# Minibinder mutations against an Eggerthella OB-fold protein

The target was an OB-fold protein from Eggerthella, possibly a single domain of it.

Target sequence: MVYHAWKYDDPSLSYNSYTVADLLNELEGNAMRAKDAHKNELVQLKGYIAGFDASGSYVTVGTSDRWSFDDVRCDIETDEQKAILSDHSVGDYICLQGKITMVGELLGYSMDIHRIL

Starting minibinder: RKAFYAKPESMVKEAKGSEEGYNATKDYIKESLINELRSMGLPDMIDYYASHIERRASKIVNKLKEKNS

Folding the sequences together gives this model.
Amino acid sequence: MVYHAWKYDDPSLSYNSYTVADLLNELEGNAMRAKDAHKNELVQLKGYIAGFDASGSYVTVGTSDRWSFDDVRCDIETDEQKAILSDHSVGDYICLQGKITMVGELLGYSMDIHRIL
Amino acid sequence: RKAFYAKPESMVKEAKGSEEGYNATKDYIKESLINELRSMGLPDMIDYYASHIERRASKIVNKLKEKNS
Repeated sequence: MVYHAWKYDDPSLSYNSYTVADLLNELEGNAMRAKDAHKNELVQLKGYIAGFDASGSYVTVGTSDRWSFDDVRCDIETDEQKAILSDHSVGDYICLQGKITMVGELLGYSMDIHRIL
Repeated sequence: RKAFYAKPESMVKEAKGSEEGYNATKDYIKESLINELRSMGLPDMIDYYASHIERRASKIVNKLKEKNS
């Protein structure tokens, strides 16, 4: 018997839904308020894959606006997540759930991925 | 945030197409991002963010180059 436990497989967890554009607009409006509202928040993030870290540690998810400087850094936490993301390409629409771990005025948002929908 | 981008914008304009100028702009952005981690009390995260910081700095320089062309 092979036991695999991912600590965020709890279906009772509730995730608040945002687009990357929503989160970036809030950051642009007031970074201190964005940090207060979203750090440690469980979120469902919707956006477009902007890039893949070559070592497989994270992906970046942005808006459809090619002129935006900003993305959300989404850390890959499991081999299952890595396998799913290996089948994706830059520009793909993606919906994922996770926890925002950092909100920086310049660095933007970072999150840990719980699951890819 | 808007105020942050004013310096890199002027550095890209002053580079006049030179790689030395673009690299100096990228380095300024990278140091600014590293200093944000320090100011947040997260200097031990600098290595963890190293590739992300490089990628973000390169993206900003490239978009500023496009705006200037």

All structures were predicted, and every effect on binding was judged from the modelled interface rather than measured.

## Glu36 to Asp and His52 to Arg

In the starting design, the first baseline, binder Glu36 on helix 2 hydrogen-bonded to the backbone of the target's Glu105–Leu107 loop. His52, on helix 3, lay against target Tyr58 and Arg73. With both mutated, predicted affinity was far lower. Asp36 kept the loop bonds, but Arg52 lost Tyr58 and brought a positive charge close to Arg73, making repulsion a plausible cause.

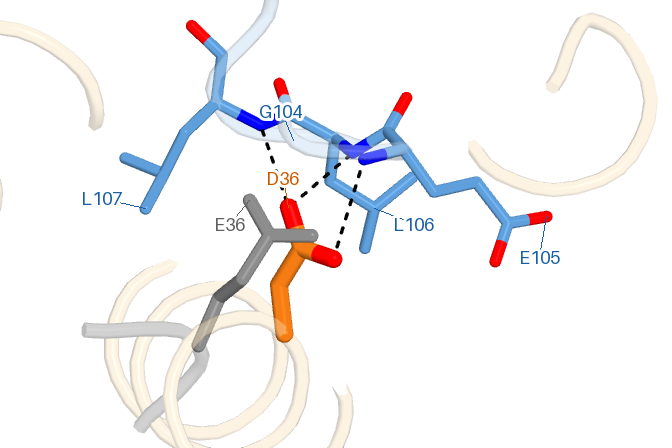
Glu36 to Asp beside target Gly104 to Leu107, with the old side chain gray, the new one orange and target residues blue. Each close-up shows one of several predicted models, with close polar atoms joined by dashes; the discussion ignores those that don't recur across predictions.

## Glu36 to Pro and Arg55 to Gln

Glu36 was mutated again, together with binder Arg55, which touched target Gly51 and bonded to the backbone of Ala50. The modelled interface deteriorated sharply, and the binder could not be placed reliably. Proline cannot reproduce the carboxylate's hydrogen bonds and tends to disrupt helices, though Gln55 may also have contributed.

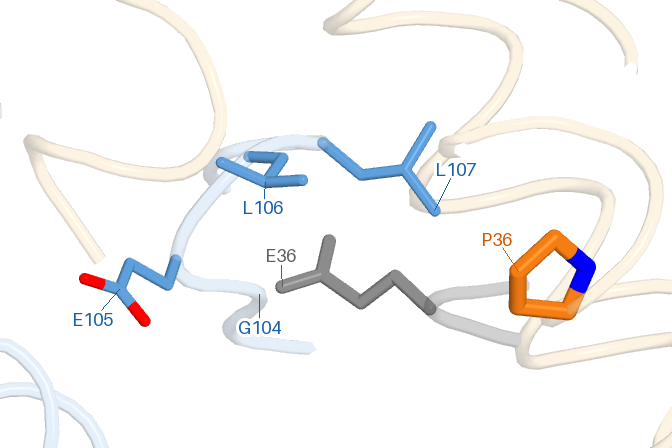
Glu36 to Pro, overlaid on the earlier design's pose, beside target Gly104 to Leu107.

## Glu36 to Lys and Glu66 to Asn

Binder Glu36 sat near the like-charged target Glu105, while binder Glu66 paired with target Arg66 and touched Trp67. This design underperformed badly in silico, with no dependable binding mode. Lysine might seem a natural partner for Glu105, but it cannot accept hydrogen bonds from the loop backbone, which probably mattered more.

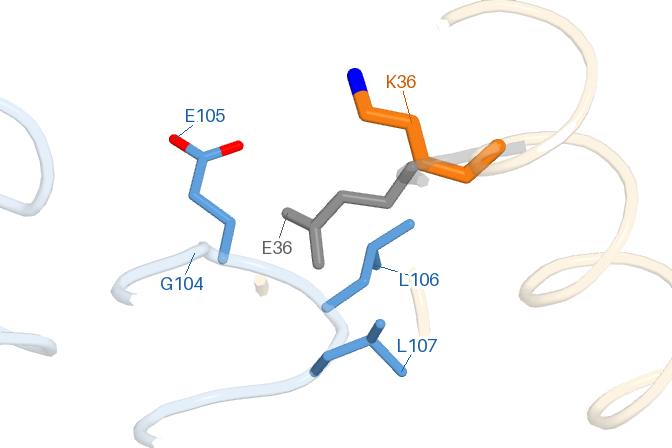
Glu36 to Lys beside target Gly104 to Leu107.

## Leu37 to Lys and His52 to Ala

Binder Leu37 rested on target Leu107, and His52 on Tyr58 and Arg73. Computed binding went down steeply, and the arrangement of the complex became uncertain. A charge in a hydrophobic contact and the removal of a packing ring could each have been responsible.

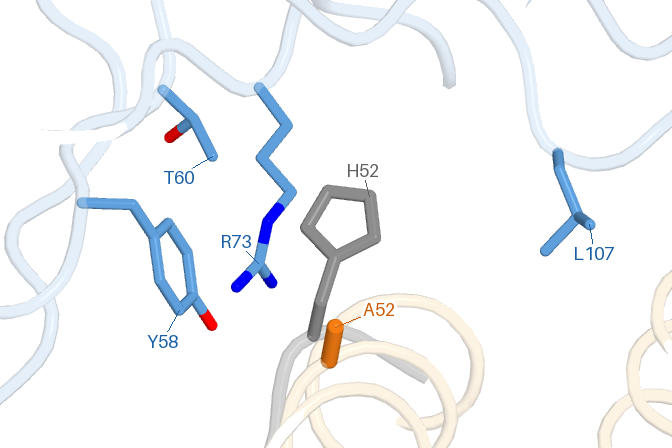
His52 to Ala near target Tyr58, Thr60, Arg73 and Leu107.

## Tyr5 to Ile and Arg56 to Trp

On helix 1, binder Tyr5 touched target Phe69. Arg56 formed a salt bridge with target Asp70 and bonded to the backbones of Phe69 and Leu106. The pair was expected to hurt binding. Both new residues contacted Phe69, but Trp56 lost Asp70 and Leu106, suggesting that an indole could not replace a charged group linking two target loops.

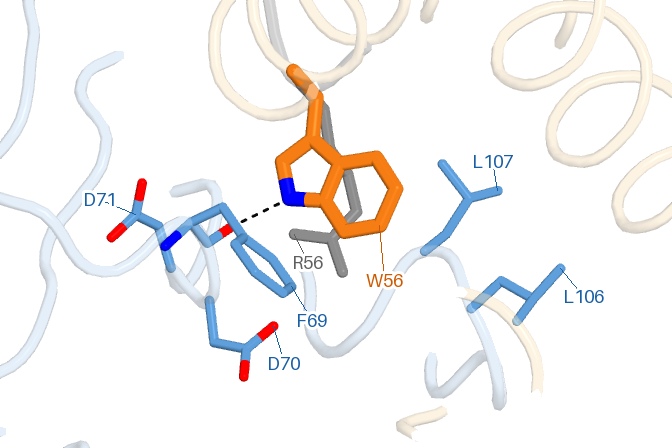
Arg56 to Trp among target Phe69, Asp70, Asp71, Leu106 and Leu107.

## Tyr48 to Glu and Tyr49 to Ile

These neighbouring binder tyrosines both leaned on target Arg73. Tyr48 also bonded to Asp75, while Tyr49 covered Met102 and bonded to Ser110. Predicted affinity was lower. Glu48 found no lasting partner, and Ile49 kept only Arg73. The site probably suits side chains that combine a flat ring with a hydroxyl.

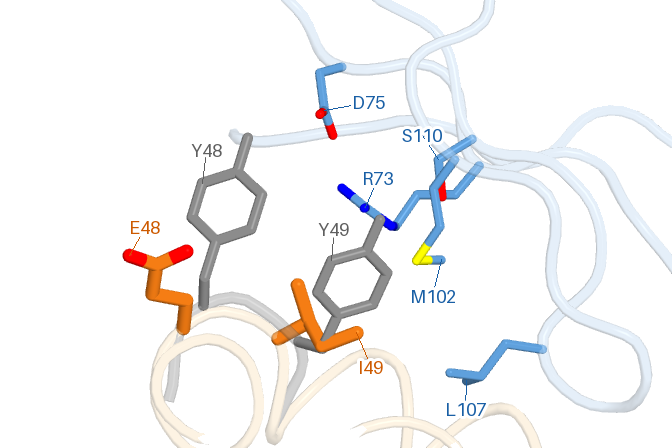
Tyr48 to Glu and Tyr49 to Ile near target Arg73, Asp75, Met102 and Ser110.

## Leu37 to Ala and Glu66 to Asp

Both binder side chains were shortened: Leu37, which met target Leu107, and Glu66, which reached target Arg66 and Trp67. The modelled interface deteriorated greatly. Ala37 only grazed Leu107, and Asp66 lost the salt bridge and most of its contact with Trp67. Reach appeared to matter, although the two effects could not be separated.

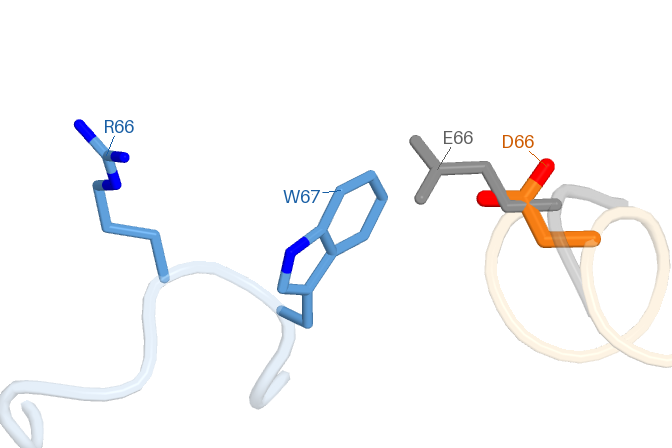
Glu66 to Asp beside target Arg66 and Trp67.

## Glu36 to Lys and His52 to Ala

This design combined mutations at the binder's link to the target Glu105–Leu107 backbone and at its contact with Tyr58 and Arg73. It fell far below the baseline in silico, and no trustworthy complex emerged. Each mutation had already appeared in a similarly poor design, so the result did not show which cost more.

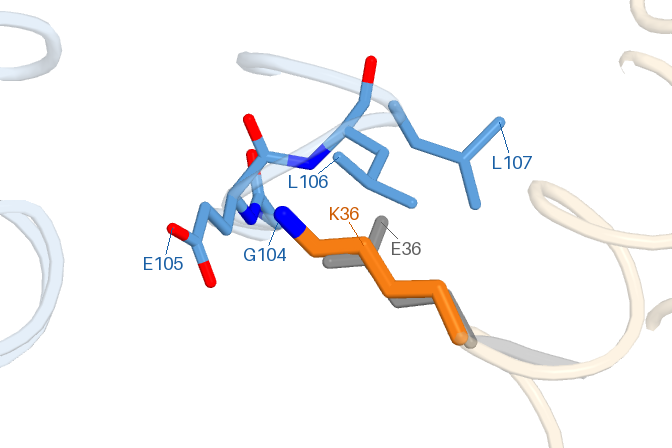
Glu36 to Lys, superimposed on the earlier design's pose, beside target Gly104 to Leu107.

## Arg56 to Tyr and Lys63 to Asp

Binder Arg56 paired with target Asp70, and Lys63 lay along target Trp67, Ser68 and Phe69, bonding to that loop's backbone. Computed binding went down. Tyr56 bonded to Asp70 and the Leu106 backbone but offered no charge. Asp63 touched only Phe69, and binder Lys59 lost its salt bridge to target Asp71. Weaker charge pairing and reduced coverage of the loop were both likely factors.

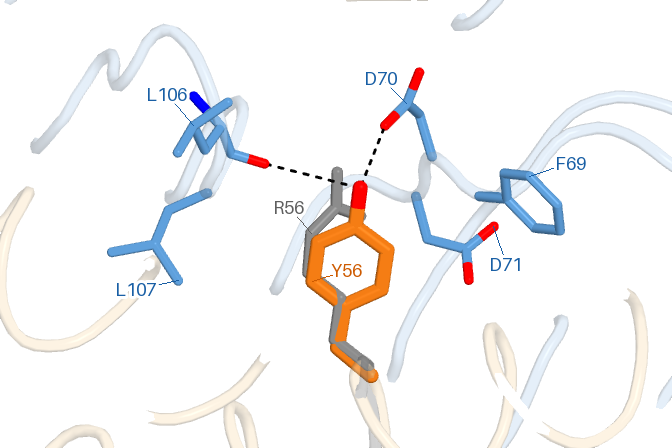
Arg56 to Tyr among target Phe69, Asp70, Asp71, Leu106 and Leu107.

## Tyr49 to His and Ser51 to Asn

Binder Tyr49 spanned target Arg73, Met102 and Ser110, while Ser51 bonded to Asp53 and Tyr58. The design underperformed in silico. His49 retained only Arg73, and Asn51 only Tyr58. The smaller ring at position 49 apparently could not reach across the site.

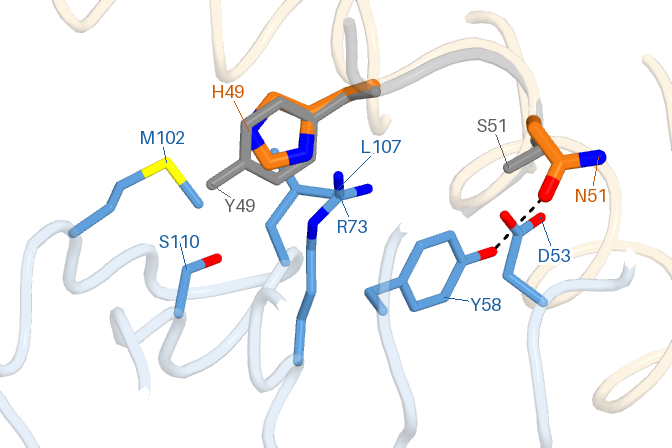
Tyr49 to His and Ser51 to Asn near target Asp53, Tyr58, Arg73, Met102 and Ser110.

## Ile60 to Thr and Lys63 to Met

Binder Ile60 touched target Phe69, and Lys63 both lay against the Arg66–Phe69 loop and bonded to its backbone. Predicted affinity was essentially unchanged, and the baseline stayed. Thr60 still met Phe69, while Met63 kept the packing without the hydrogen bonds. This hinted that lysine's hydrocarbon stem was more useful here than its amine.

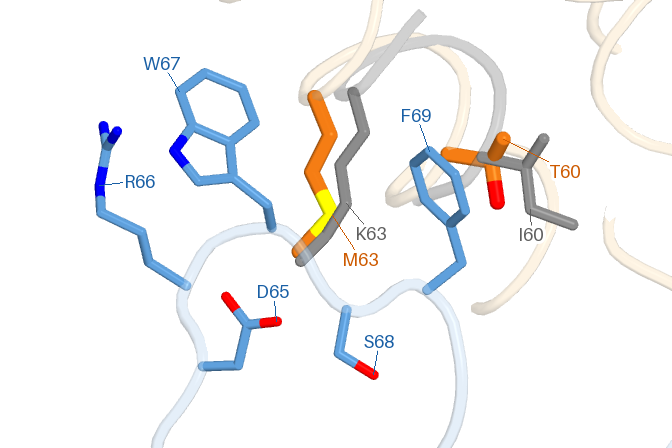
Ile60 to Thr and Lys63 to Met along target Asp65 to Phe69.

## Tyr49 to Ile and Lys67 to Val

The mutation of binder Tyr49, the partner of target Arg73, Met102 and Ser110, was now paired with one at Lys67, which only brushed target Trp67. The modelled interface deteriorated. Ile49 scarcely reached Arg73, Val67 made no steady contact, and binder Tyr48 lost Arg73 and Asp75. Since Lys67 had touched so little, position 49 was the likelier cause.

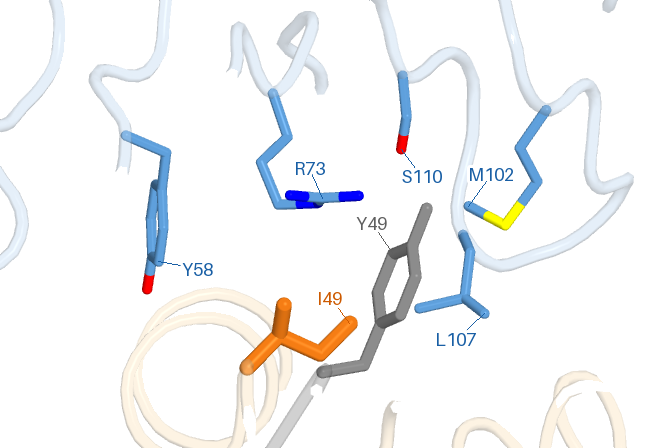
Tyr49 to Ile near target Tyr58, Arg73, Met102, Leu107 and Ser110.

## Arg1 to Leu and Lys63 to Arg

Binder Arg1 formed salt bridges with target Glu28 and Asp70 and contacted Leu27 and Glu105. Lys63 lay along target Trp67 to Phe69. Computed binding held about level, so neither mutation was kept. Leu1 touched only Glu105, while Arg63 stayed on Trp67 and Phe69. Unless one change offset the other, the terminal salt bridges contributed little.

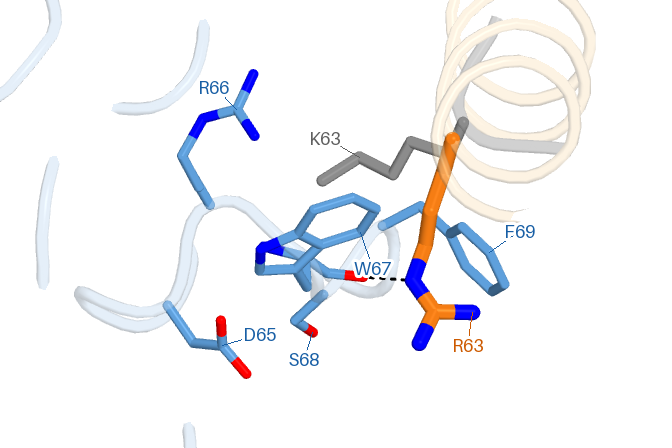
Lys63 to Arg along target Asp65 to Phe69.

## Tyr49 to Trp and Glu66 to Lys

Binder Tyr49 donated or accepted a hydrogen bond at target Ser110, and Glu66 paired with target Arg66. These mutations were expected to hurt considerably. Trp49 touched Arg73, Met102, Leu107 and Ser110 but lacked the hydrogen bond, and Tyr48 again lost its partners. Lys66 kept Trp67 but forfeited the salt bridge. Broader packing apparently did not repay the lost polar contacts.

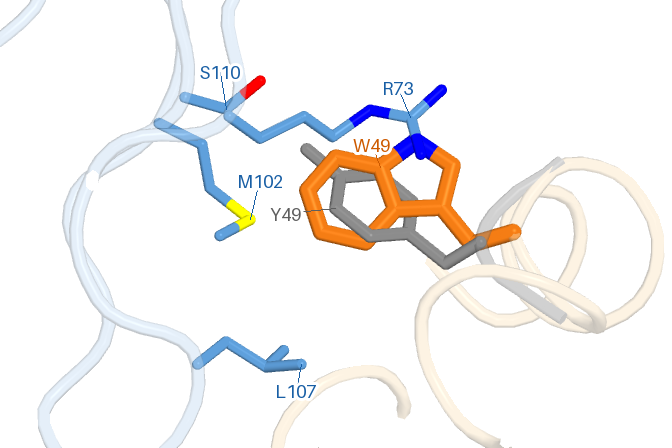
Tyr49 to Trp among target Arg73, Met102, Leu107 and Ser110.

## His52 to Tyr and Arg55 to Tyr

Binder His52 lay on target Tyr58 and Arg73, and Arg55, a helical turn away, contacted Ala50 and Gly51. The modelled interface improved, and this design became the baseline. Tyr52 kept the histidine's contacts, added target Thr60 and bonded to the Asp71 backbone. Tyr55 left the arginine's partners to lie against Thr60 and bond to both Thr60 and Asp71. The rings and hydroxyls probably suited this partly polar surface, though the gain could not be assigned to either mutation alone.

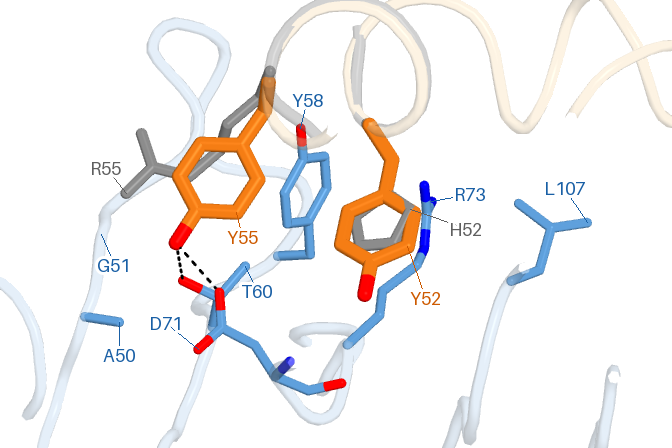
His52 to Tyr and Arg55 to Tyr near target Ala50, Gly51, Tyr58, Thr60, Asp71 and Arg73.

## Lys63 to Leu and Lys67 to Met

In the new baseline, binder Lys63 lay along target Trp67 to Phe69 and bonded to the Arg66 backbone, while Lys67 touched Trp67. The design outperformed that baseline in silico, and both mutations were carried forward with the tyrosines. Leu63 and Met67 each contacted Trp67 and Phe69. Nonpolar side chains probably covered these rings without the cost of shielding a charge from water. Met63 had brought no gain in an earlier pair, so leucine's shape or the added Met67 may have mattered.

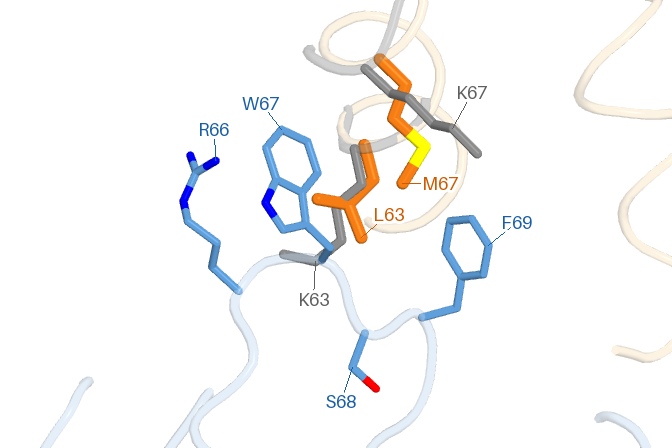
Lys63 to Leu and Lys67 to Met along target Arg66 to Phe69.

## Leu33 to Arg and Tyr52 to Glu

Binder Leu33 nestled against target Leu106 and Leu107, and Tyr52 contacted Tyr58, Thr60, Asp71 and Arg73. Predicted affinity was much lower, with no convincing placement of the binder, and the baseline stood. Arginine presumably fitted poorly against the leucines, and any attraction of Glu52 to Arg73 did not rescue the design.

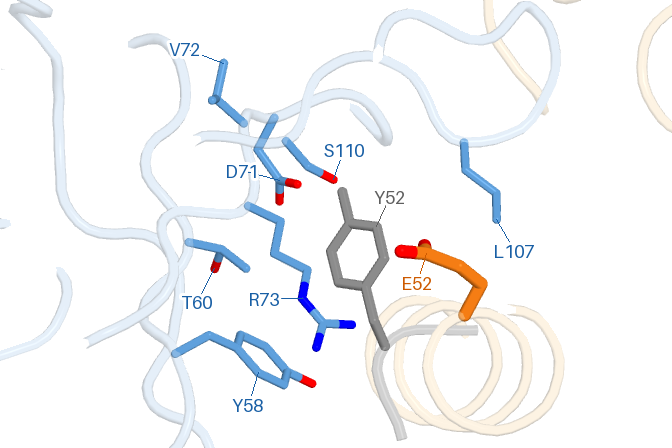
Tyr52 to Glu near target Tyr58, Thr60, Asp71 and Arg73.

## Phe4 to Val and Tyr5 to Ile

Binder Phe4 touched target Leu106, and Tyr5 lay on Phe69, now also bonding to Asp70. Computed binding went down, so the mutations were dropped. Val4 and Ile5 kept the nonpolar contacts, but the Asp70 bond vanished, and binder Arg56 lost its bonds to the Phe69 and Leu107 backbones. The larger rings may have helped position their neighbours.

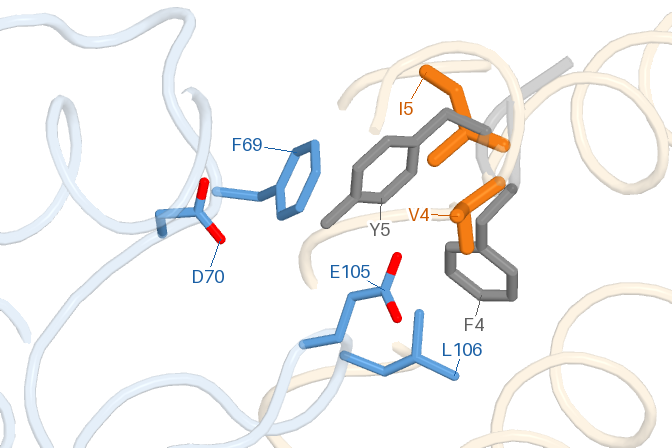
Phe4 to Val and Tyr5 to Ile near target Phe69, Asp70, Glu105 and Leu106.

## The final design

The best design carried His52 to Tyr, Arg55 to Tyr, Lys63 to Leu and Lys67 to Met. It far outperformed the starting design in silico, and its interface was predicted with confidence.

Final sequence: RKAFYAKPESMVKEAKGSEEGYNATKDYIKESLINELRSMGLPDMIDYYASYIEYRASKIVNLLKEMNS

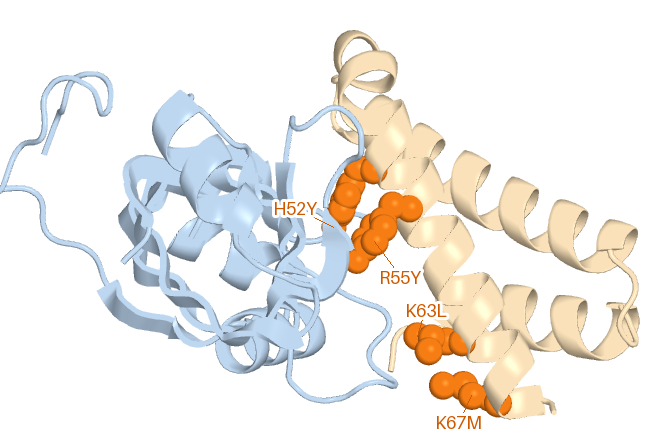
The final complex, with the target pale blue, the binder pale orange and the mutated side chains as orange spheres.

## What the target wants from a binder

Because mutations came in pairs, the preferences at single positions remain inferences. At the target's Gly104–Leu107 loop, the predictions favored a carboxylate at binder position 36 to accept backbone hydrogen bonds, with leucines at 33 and 37 and phenylalanine at 4 against the target's leucines. Across the strands bearing Tyr58, Thr60, Arg73 and Ser110, they favored tyrosines at binder positions 48, 49, 52 and 55, each supplying both packing and hydrogen bonding.

At the target's Arg66–Asp71 loop, the predictions favored nonpolar residues at binder positions 63 and 67, along with Tyr5, against the aromatic rings. They also favored keeping the salt bridges from binder Arg56 to target Asp70 and from binder Glu66 to target Arg66. Binder positions 1 and 60 appeared more tolerant.

The modelled results argued against lysine or proline at binder position 36, a charge at 33, 37 or 52, alanine at 37 or 52, aromatic replacements for Arg56, and every substitute tried for Tyr49 or Glu66.